A lone aspartate supplied the only acidic side chain in the site we examined, a patch of helices and loops on the HigA family addiction module antidote protein from Aeromonas. The binder was a nanobody, numbered here sequentially along its chain.

Target sequence: MHNPPHPGELLGKKIGLKIAEAARRLGVSRVSLSRVVNCRASLTSELAYRLELAGCGMASSWLAMQNDYDLAVIRKGPQPAVKALHNEEEIK

Starting nanobody: QVQLQESGGGLVQPGGSLRLSCAASGSISSASALGWYRQPPGKQREWVATIYGSIFTYYADSVKGRFAISRDNAKNTVYLQMNDLKPEDTAVYYCNARTRAWTSWGQGTQVTVSS

Backbone model:
């Protein structure tokens, strides 16, 4: 996946409430929720599950979005020389 | 884990449409992500579209506005509607389903866009 969005983009569209009220209903601080909605913090497993309990998507889908985003960021960055774990061939 | 089988590929003229189907051997309602990929002749497999849950769809820039991914949980089927097809859309198309525990791929269906 070339450029997956941060799940905060979808979350911001799905909430439909003021952040303060949504945070109250989800049992998280307003600052914590705001950071996720503004794509400045990861959508955690805890938040993902609370969203599911609140009827807002599946936790596994929220976490899949976050995982795809995180991997895209890492793939764009520099990497050391990495050798295969499961063969005997030299890295060329 | 489920087995996936694509269908609906074929030969179509530029500007035409096709609808690909991907039948699953079991429930896809719990899949965290469903997607379509394609492998053009002589090229690496590339991402086309993903749907997370039932709500959020993403598309590669090359197909945005022309392709639409959807799902029907009751039929355990994922769809790719392809409109305004171009020769560069020629590829083997694969569907993909992901959960936290497993990933499954279909065997592919050939789409050829040519006069």
């Amino acid at each position: 996946m070339h450029n997956p969005p941060h799940p905060g983009e979808l979350l911001g569209k799905k909430i439909g409430l003021k952040i303060a009220e949504a945070a109250r209903r989800l049992g998280v601080s307003r600052v914590s929720l705001s950071r996720v909605v503004n794509c400045r913090a990861s959508l955690t497993s805890e938040l993902a599950y609370r969203l599911e309990l609140a009827g807002c998507g599946m936790a596994s889908s929220w976490l899949a979005m976050q995982n795809d985003y995180d991997l895209a960021v890492i793939r764009k960055g520099p990497q050391p020389a990495v050798k295969a774990l499961h063969n005997e061939e030299e890295i060329k | 884990q489920v087995q996936l089988q694509e269908s609906g590929g074929g030969l179509v003229q530029p500007g035409g449409s096709l609808r690909l189907s991907c039948a699953a051997s079991g429930s896809i309602s719990s899949a965290s992500a469903l997607g379509w990929y394609r492998q053009p002749p002589g090229k690496q497999r590339e991402w086309v579209a993903t749907i997370y849950g039932s709500i959020f769809t993403y598309y590669a820039d090359s197909v945005k506005g022309r392709f639409a991914i959807s799902r029907d949980n009751a039929k355990n089927t994922v769809y790719l509607q392809m409109n305004d097809l171009k020769p560069e859309d020629t590829a083997v198309y694969y569907c993909n389903a992901r959960t936290r525990a497993w990933t499954s791929w279909g065997q592919g269906t050939q789409v050829t866009v040519s006069s």

All the structures were computed, and every verdict on binding was a prediction from a modelled interface, never a measurement.

That aspartate, D68, met the binder's Y52 in CDR2 and R98 in CDR3. The rest of CDR2 reached from the target's helices to its N-terminal loop, while S32 in CDR1 and W47 in the framework added contacts. Each mutant was built on the best design so far, which I'll call the reference. Substitutions always refer to the binder.

## Mutant 1: Y52I+G53N

We began in CDR2, where Y52 lay against the target's A64, M65 and D68 and hydrogen-bonded to D68. The backbone of G53 bonded to target S61. Computationally, the binder carrying Y52I+G53N bound far less well than the reference. It had no reliable placement on the target, so I couldn't read its contacts. Isoleucine lacks tyrosine's ring and hydroxyl, a plausible cost, though asparagine may have contributed.

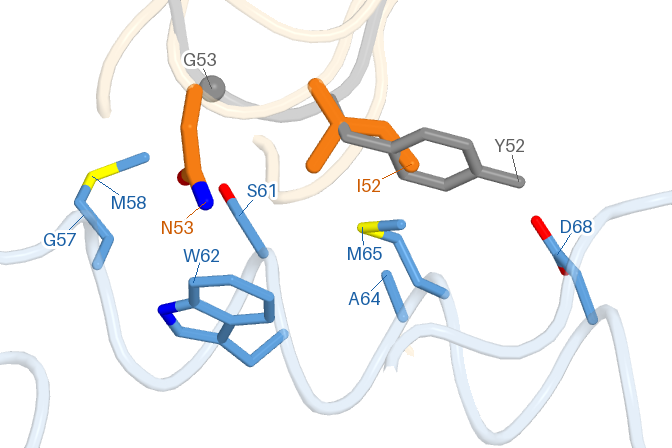
Y52I+G53N laid onto the reference pose near target S61, A64, M65 and D68, with old side chains gray, new ones orange and target residues blue. The close-ups each come from a single predicted structure, whose polar contacts are dashed; only those that persist from model to model count as bonds in the text.

## Mutant 2: T50R+Y52F

In CDR2, T50 touched the target's M1, and Y52 held its bond to D68. Assuming the binder acquired T50R+Y52F, the complex was expected to be much less stable. The model couldn't settle on a pose. Phenylalanine cannot make that hydrogen bond, and the long, charged arginine may have fitted poorly.

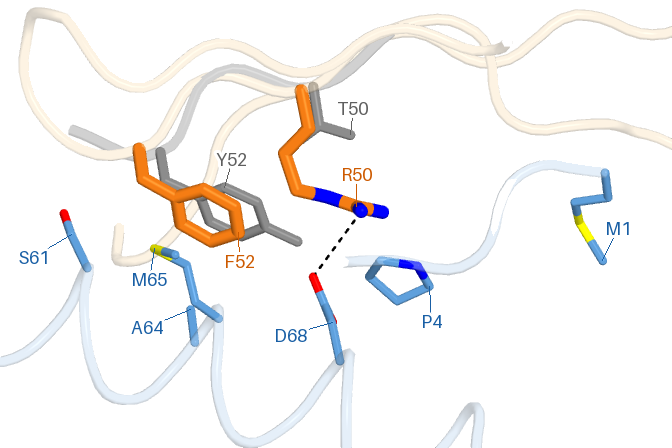
T50R+Y52F with target M1, A64, M65 and D68.

## Mutant 3: Y52D+F56L

Here Y52, on the target's helix, changed along with F56, a CDR2 residue resting on target L10. My guess from the modelling was that Y52D+F56L weakened binding greatly. No dependable pose emerged. Aspartate would have brought a negative charge toward D68, and both aromatic rings were gone.

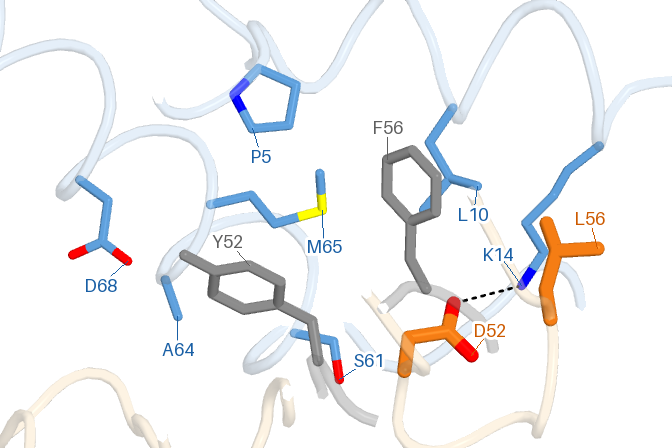
Y52D+F56L with target L10, A64, M65 and D68.

## Mutant 4: G53D+R98K

G53 bonded through its backbone to target S61, while R98 formed a salt bridge with D68. With G53D+R98K, predicted binding weakened. D53 kept the backbone bond, leaned on target M58 and hydrogen-bonded to its backbone, but K98 only grazed D68. I suspected that lysine, despite its charge, couldn't reproduce the reach and geometry of arginine's guanidinium group.

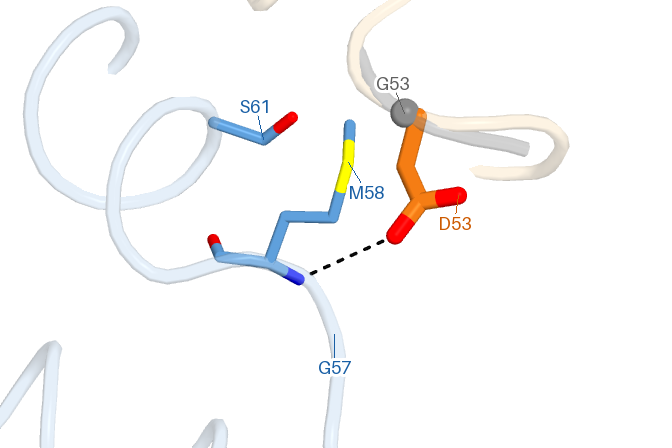
G53D with target G57, M58 and S61.

## Mutant 5: S32T+R100W

S32 sat against target S60, its backbone bonded to S61; R100, in CDR3, had no lasting contact. The model said S32T+R100W weakened the interface. T32 stayed against S60 but lost the backbone bond, and W100 found no steady partner, although binder F56 gained contact with target W62. Threonine's branch may have nudged CDR1 out of position.

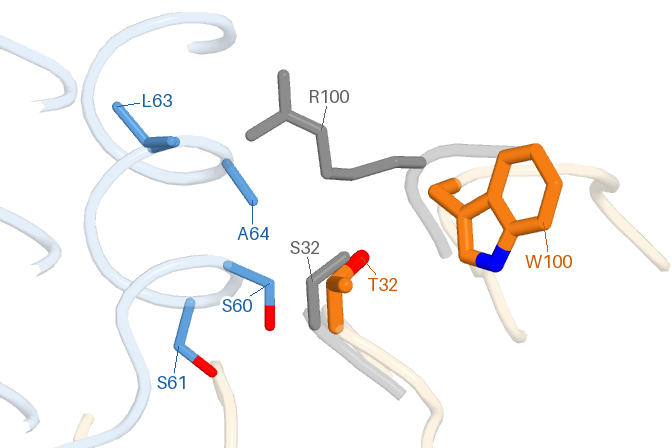
S32T+R100W with target S60, S61 and A64.

## Mutant 6: G53L+Y58L

Both positions lay in CDR2, G53 bonded to target S61 and Y58 resting on target P5. Computationally, the binder carrying G53L+Y58L compared unfavorably with the reference. L58 still met P5 and L53 reached target M58, but the bond from position 53 to S61 vanished, as did Y52's packing against D68. The added hydrophobic contact apparently didn't repay those losses.

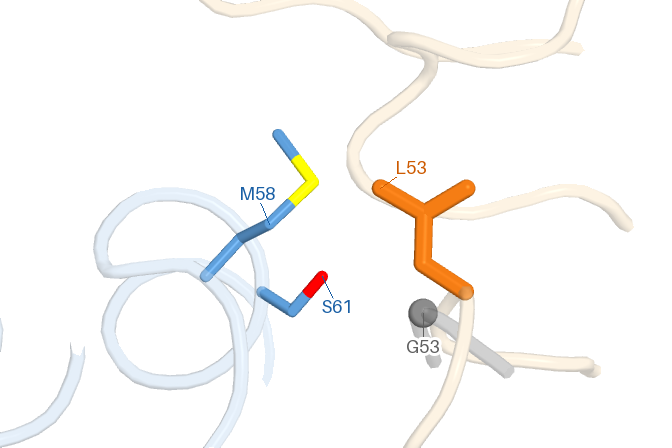
G53L with target M58 and S61.

## Mutant 7: T50N+Y58P

T50 and Y58 faced the target's N-terminal loop, at M1 and P5 respectively. Assuming the binder acquired T50N+Y58P, the complex was predicted to be about as stable as before. N50 hydrogen-bonded to D68, and P58 kept P5. Binder W47 gained target N3 and P4, and the backbone of binder D61 bonded to that of target M1. These gains may have offset the missing tyrosine ring. We kept the reference.

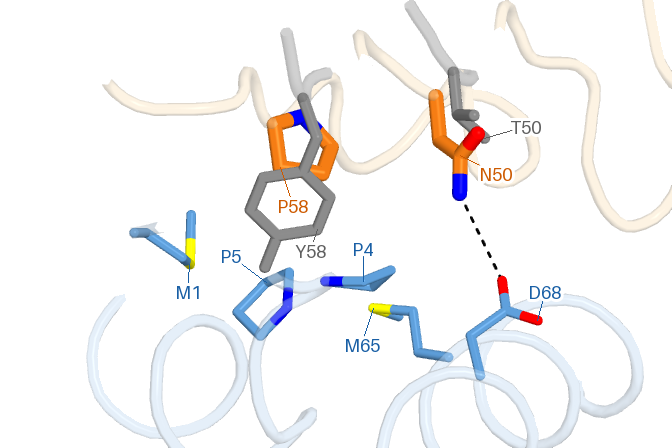
T50N+Y58P with target M1, P4, P5 and D68.

## Mutant 8: S32F+F56I

S32 adjoined the target's S60 and S61, and F56 covered L10. My guess, going by the prediction, was that S32F+F56I sharply weakened binding. The pose was too uncertain to interpret. A ring may have been too bulky at such a close approach to the helix, but branched isoleucine could also have disturbed CDR2.

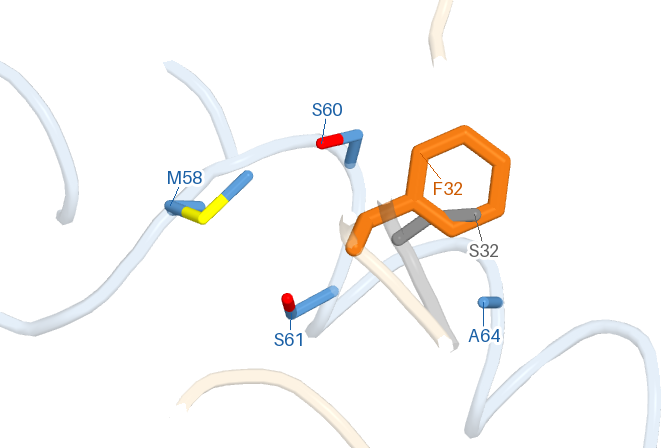
S32F with target M58, S60, S61 and A64.

## Mutant 9: S32M+Y52Q

These positions shared one target helix, S32 at S60 and S61, and Y52 at A64, M65 and D68. With S32M+Y52Q, computed binding fell steeply. The model offered no trustworthy arrangement. Glutamine can donate a hydrogen bond but lacks a broad, flat face, and methionine needs more room than serine; either might have mattered.

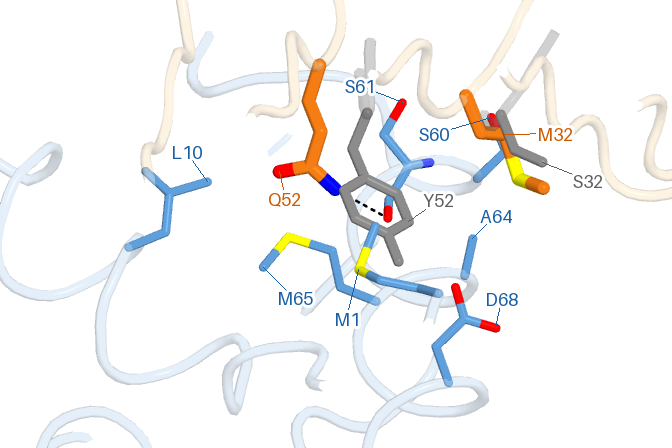
S32M+Y52Q with target S60, S61, A64, M65 and D68.

## Mutant 10: G53E+Y58P

We returned to G53, bonded to target S61, and Y58, against target P5. The model said G53E+Y58P left the interface about as strong, so the reference stayed. The pose shifted, yet E53 kept the backbone bond while touching target M58, and P58 still met P5. Binder W47 gained target N3 and P4, and the backbone of binder S54 bonded to target K14. Evidently position 53 could accept a side chain, at least in this pairing.

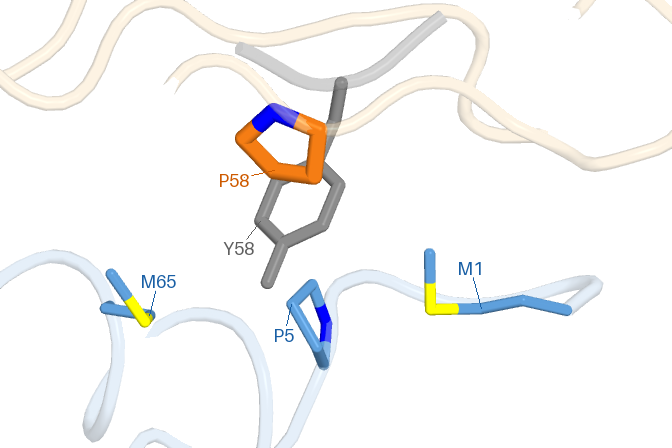
Y58P with target M1, P5 and M65.

## Mutant 11: S32A+F56L

S32 met target S60 and S61, while F56 lay on L10. Computationally, the binder carrying S32A+F56L bound less well than the reference. A32 preserved both of serine's interactions, whereas L56 left L10 for target K14, W62 and M65. That made leucine my likelier suspect, though the missing serine hydroxyl couldn't be excluded.

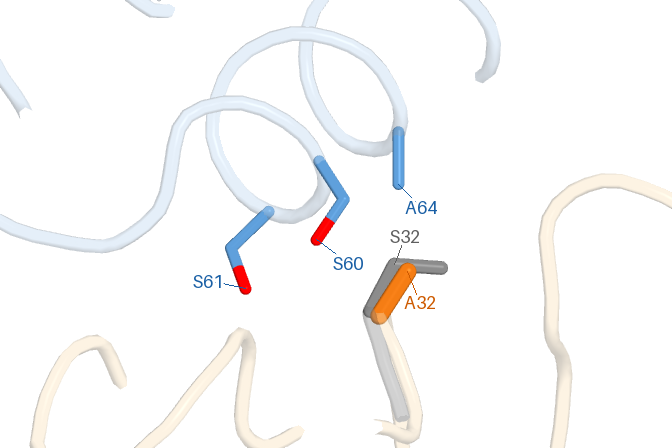
S32A with target S60, S61 and A64.

## Mutant 12: T50I+R98M

T50 touched target M1, and R98 paired with D68. Assuming the binder acquired T50I+R98M, the modelled complex was far less stable. No convincing pose was found. Uncharged methionine cannot form a salt bridge, which echoed the loss seen with lysine, although neither R98 substitution was tested alone.

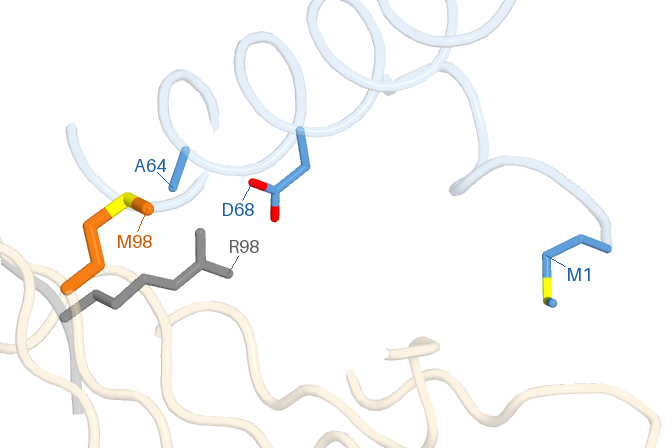
R98M with target M1, A64 and D68.

## Mutant 13: S54D+I55L

In CDR2, S54 had no persistent partner and I55 leaned on target K14. My guess from the computation was that S54D+I55L strengthened binding, and this mutant became the reference. D54 made no steady contact either, but L55 settled against target L10, G57 and W62. Leucine branches farther from the backbone than isoleucine, which probably suited this hydrophobic patch, though aspartate could have helped indirectly.

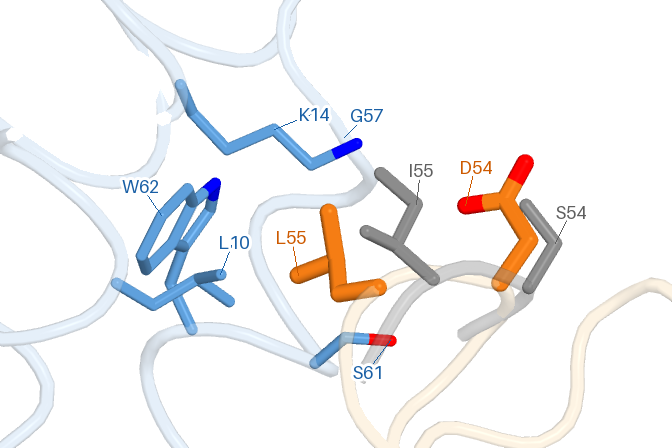
S54D+I55L with target L10, K14, G57 and W62.

## Mutant 14: S32Y+L55A

In the new reference, S32 still met target S60 and S61, and L55 occupied the patch around W62. With S32Y+L55A, predicted binding dropped sharply. Y32 kept serine's interactions and added target A64, but A55 lost steady contact. Binder Y58 and R100 also let go of target N3 and S60, respectively, contacts the reference had acquired. Alanine was probably too short for the patch, and tyrosine may have displaced its surroundings.

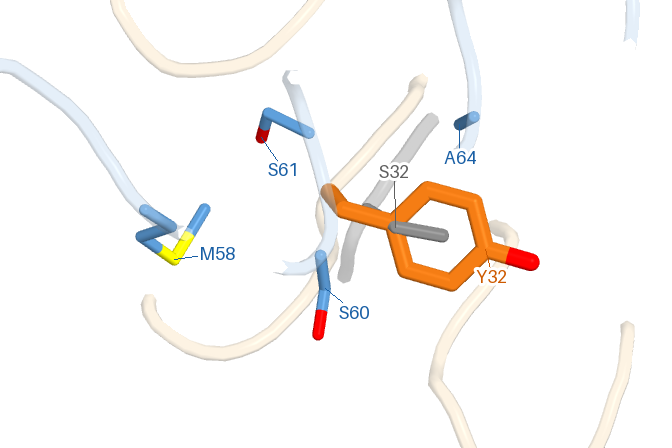
S32Y with target M58, S60, S61 and A64.

## Mutant 15: F56M+Y58T

By now F56 touched target P5, L10 and M65, and Y58 stretched along target H2 through P5, bonding to the backbone of N3. The model said F56M+Y58T left binding roughly intact, and the reference stood. M56 retained all of phenylalanine's partners, while T58 touched only P4. Binder S32 gained a hydrogen bond to target S60, and L55 added target S61 and M65, perhaps compensating. Flexible methionine seemed able to stand in for the ring.

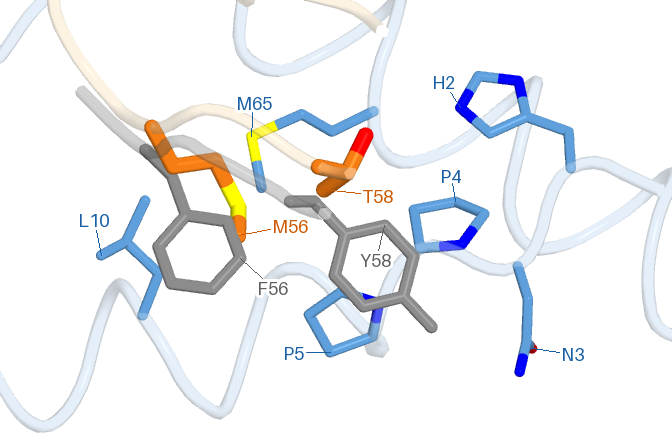
F56M+Y58T with target H2, N3, P4, P5, L10 and M65.

## Mutant 16: S30V+Y52F

S30, in CDR1, only brushed target M58 and S60, while Y52 remained bonded to D68. Computationally, the binder carrying S30V+Y52F compared unfavorably with the reference. V30 skimmed M58, and F52 kept A64 and M65 but exchanged D68 for M1. Binder W47 moved from target H2 to M1, which T50 also touched, and Y58 lost N3. With position 30 so peripheral, I inferred that the missing tyrosine hydroxyl was the main cost.

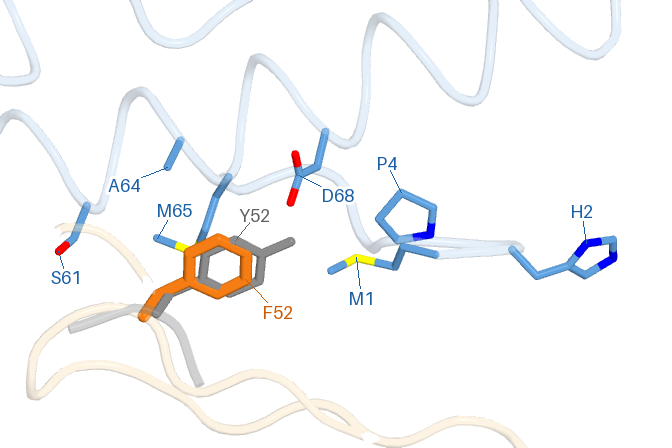
Y52F with target M1, A64, M65 and D68.

## Mutant 17: S30G+R100P

S30 lay at the edge, near target M58 and S60, and R100 rested against S60. Assuming the binder acquired S30G+R100P, the complex was predicted to be more stable, making this the new reference. G30 grazed M58, P100 kept S60, and binder S32 gained a hydrogen bond to S60. Glycine might have relaxed CDR1, or proline stiffened CDR3, but the contacts didn't show which mattered.

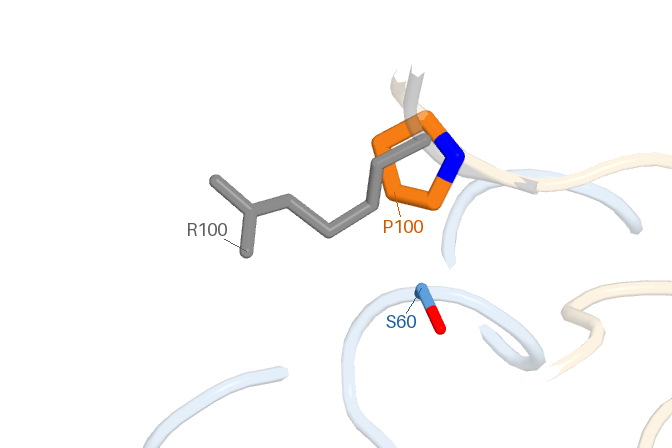
R100P with target S60.

## Mutant 18: Y52V+L55M

Y52 spanned target A64, M65 and D68, and L55 met L10, G57 and W62. My guess from the model was that Y52V+L55M weakened binding severely. The pose shifted: V52 touched only S61 and M65, and methionine at 55 had no steady partner. Binder G53 lost its bond to S61 and Y58 lost N3. New contacts from binder W47, Y58 and D61 to target P4, M65 and H2, respectively, apparently couldn't replace the helix and patch interactions.

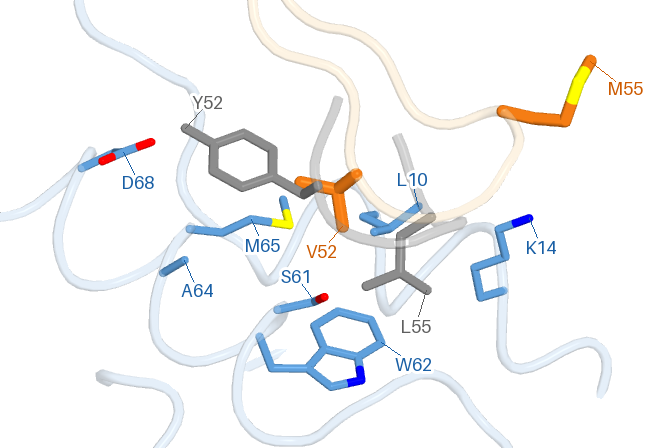
Y52V+L55M with target L10, W62, A64, M65 and D68.

## What the predictions favored

The best design was mutant 17, carrying S30G+S54D+I55L+R100P. Its predicted binding was far better than the starting nanobody's, with moderate confidence in the modelled interface.

Final nanobody: QVQLQESGGGLVQPGGSLRLSCAASGSISGASALGWYRQPPGKQREWVATIYGDLFTYYADSVKGRFAISRDNAKNTVYLQMNDLKPEDTAVYYCNARTPAWTSWGQGTQVTVSS

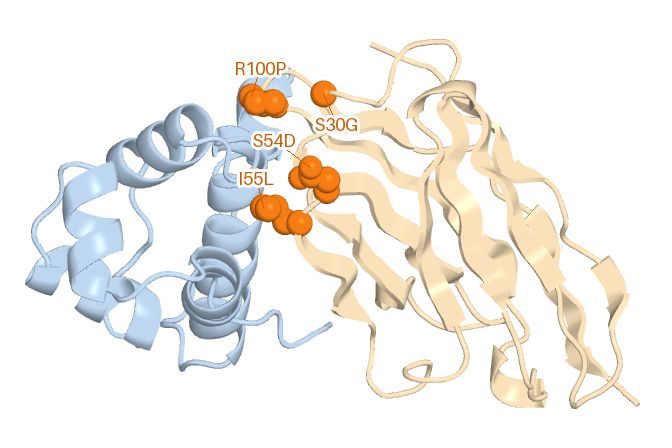
The whole final complex, with the target pale blue, the binder pale orange and side chains that differ from the start as orange spheres.

Because substitutions came in pairs, each positional preference remained an inference. At target D68, the predictions favored tyrosine at binder position 52, offering a ring for A64 and M65 and a hydroxyl for the carboxylate, together with arginine at 98 for the salt bridge. Every mutant that replaced either fared worse.

Beside target S60 and S61, they favored serine at 32 and intact backbone hydrogen bonds from 32 and 53, with glycine retained at 53. The hydrophobic surface around L10 and W62 suited leucine at 55 and phenylalanine, or possibly methionine, at 56. Tyrosine at 58 followed the N-terminal loop, though proline or threonine was tolerated in some pairings. At the margins, the favored combination was glycine at 30, aspartate at 54 and proline at 100.

The changes to avoid, by these predictions, were extra bulk at 32, alanine or methionine at 55, leucine or isoleucine at 56 and, above all, removing the tyrosine or arginine that held the target's aspartate.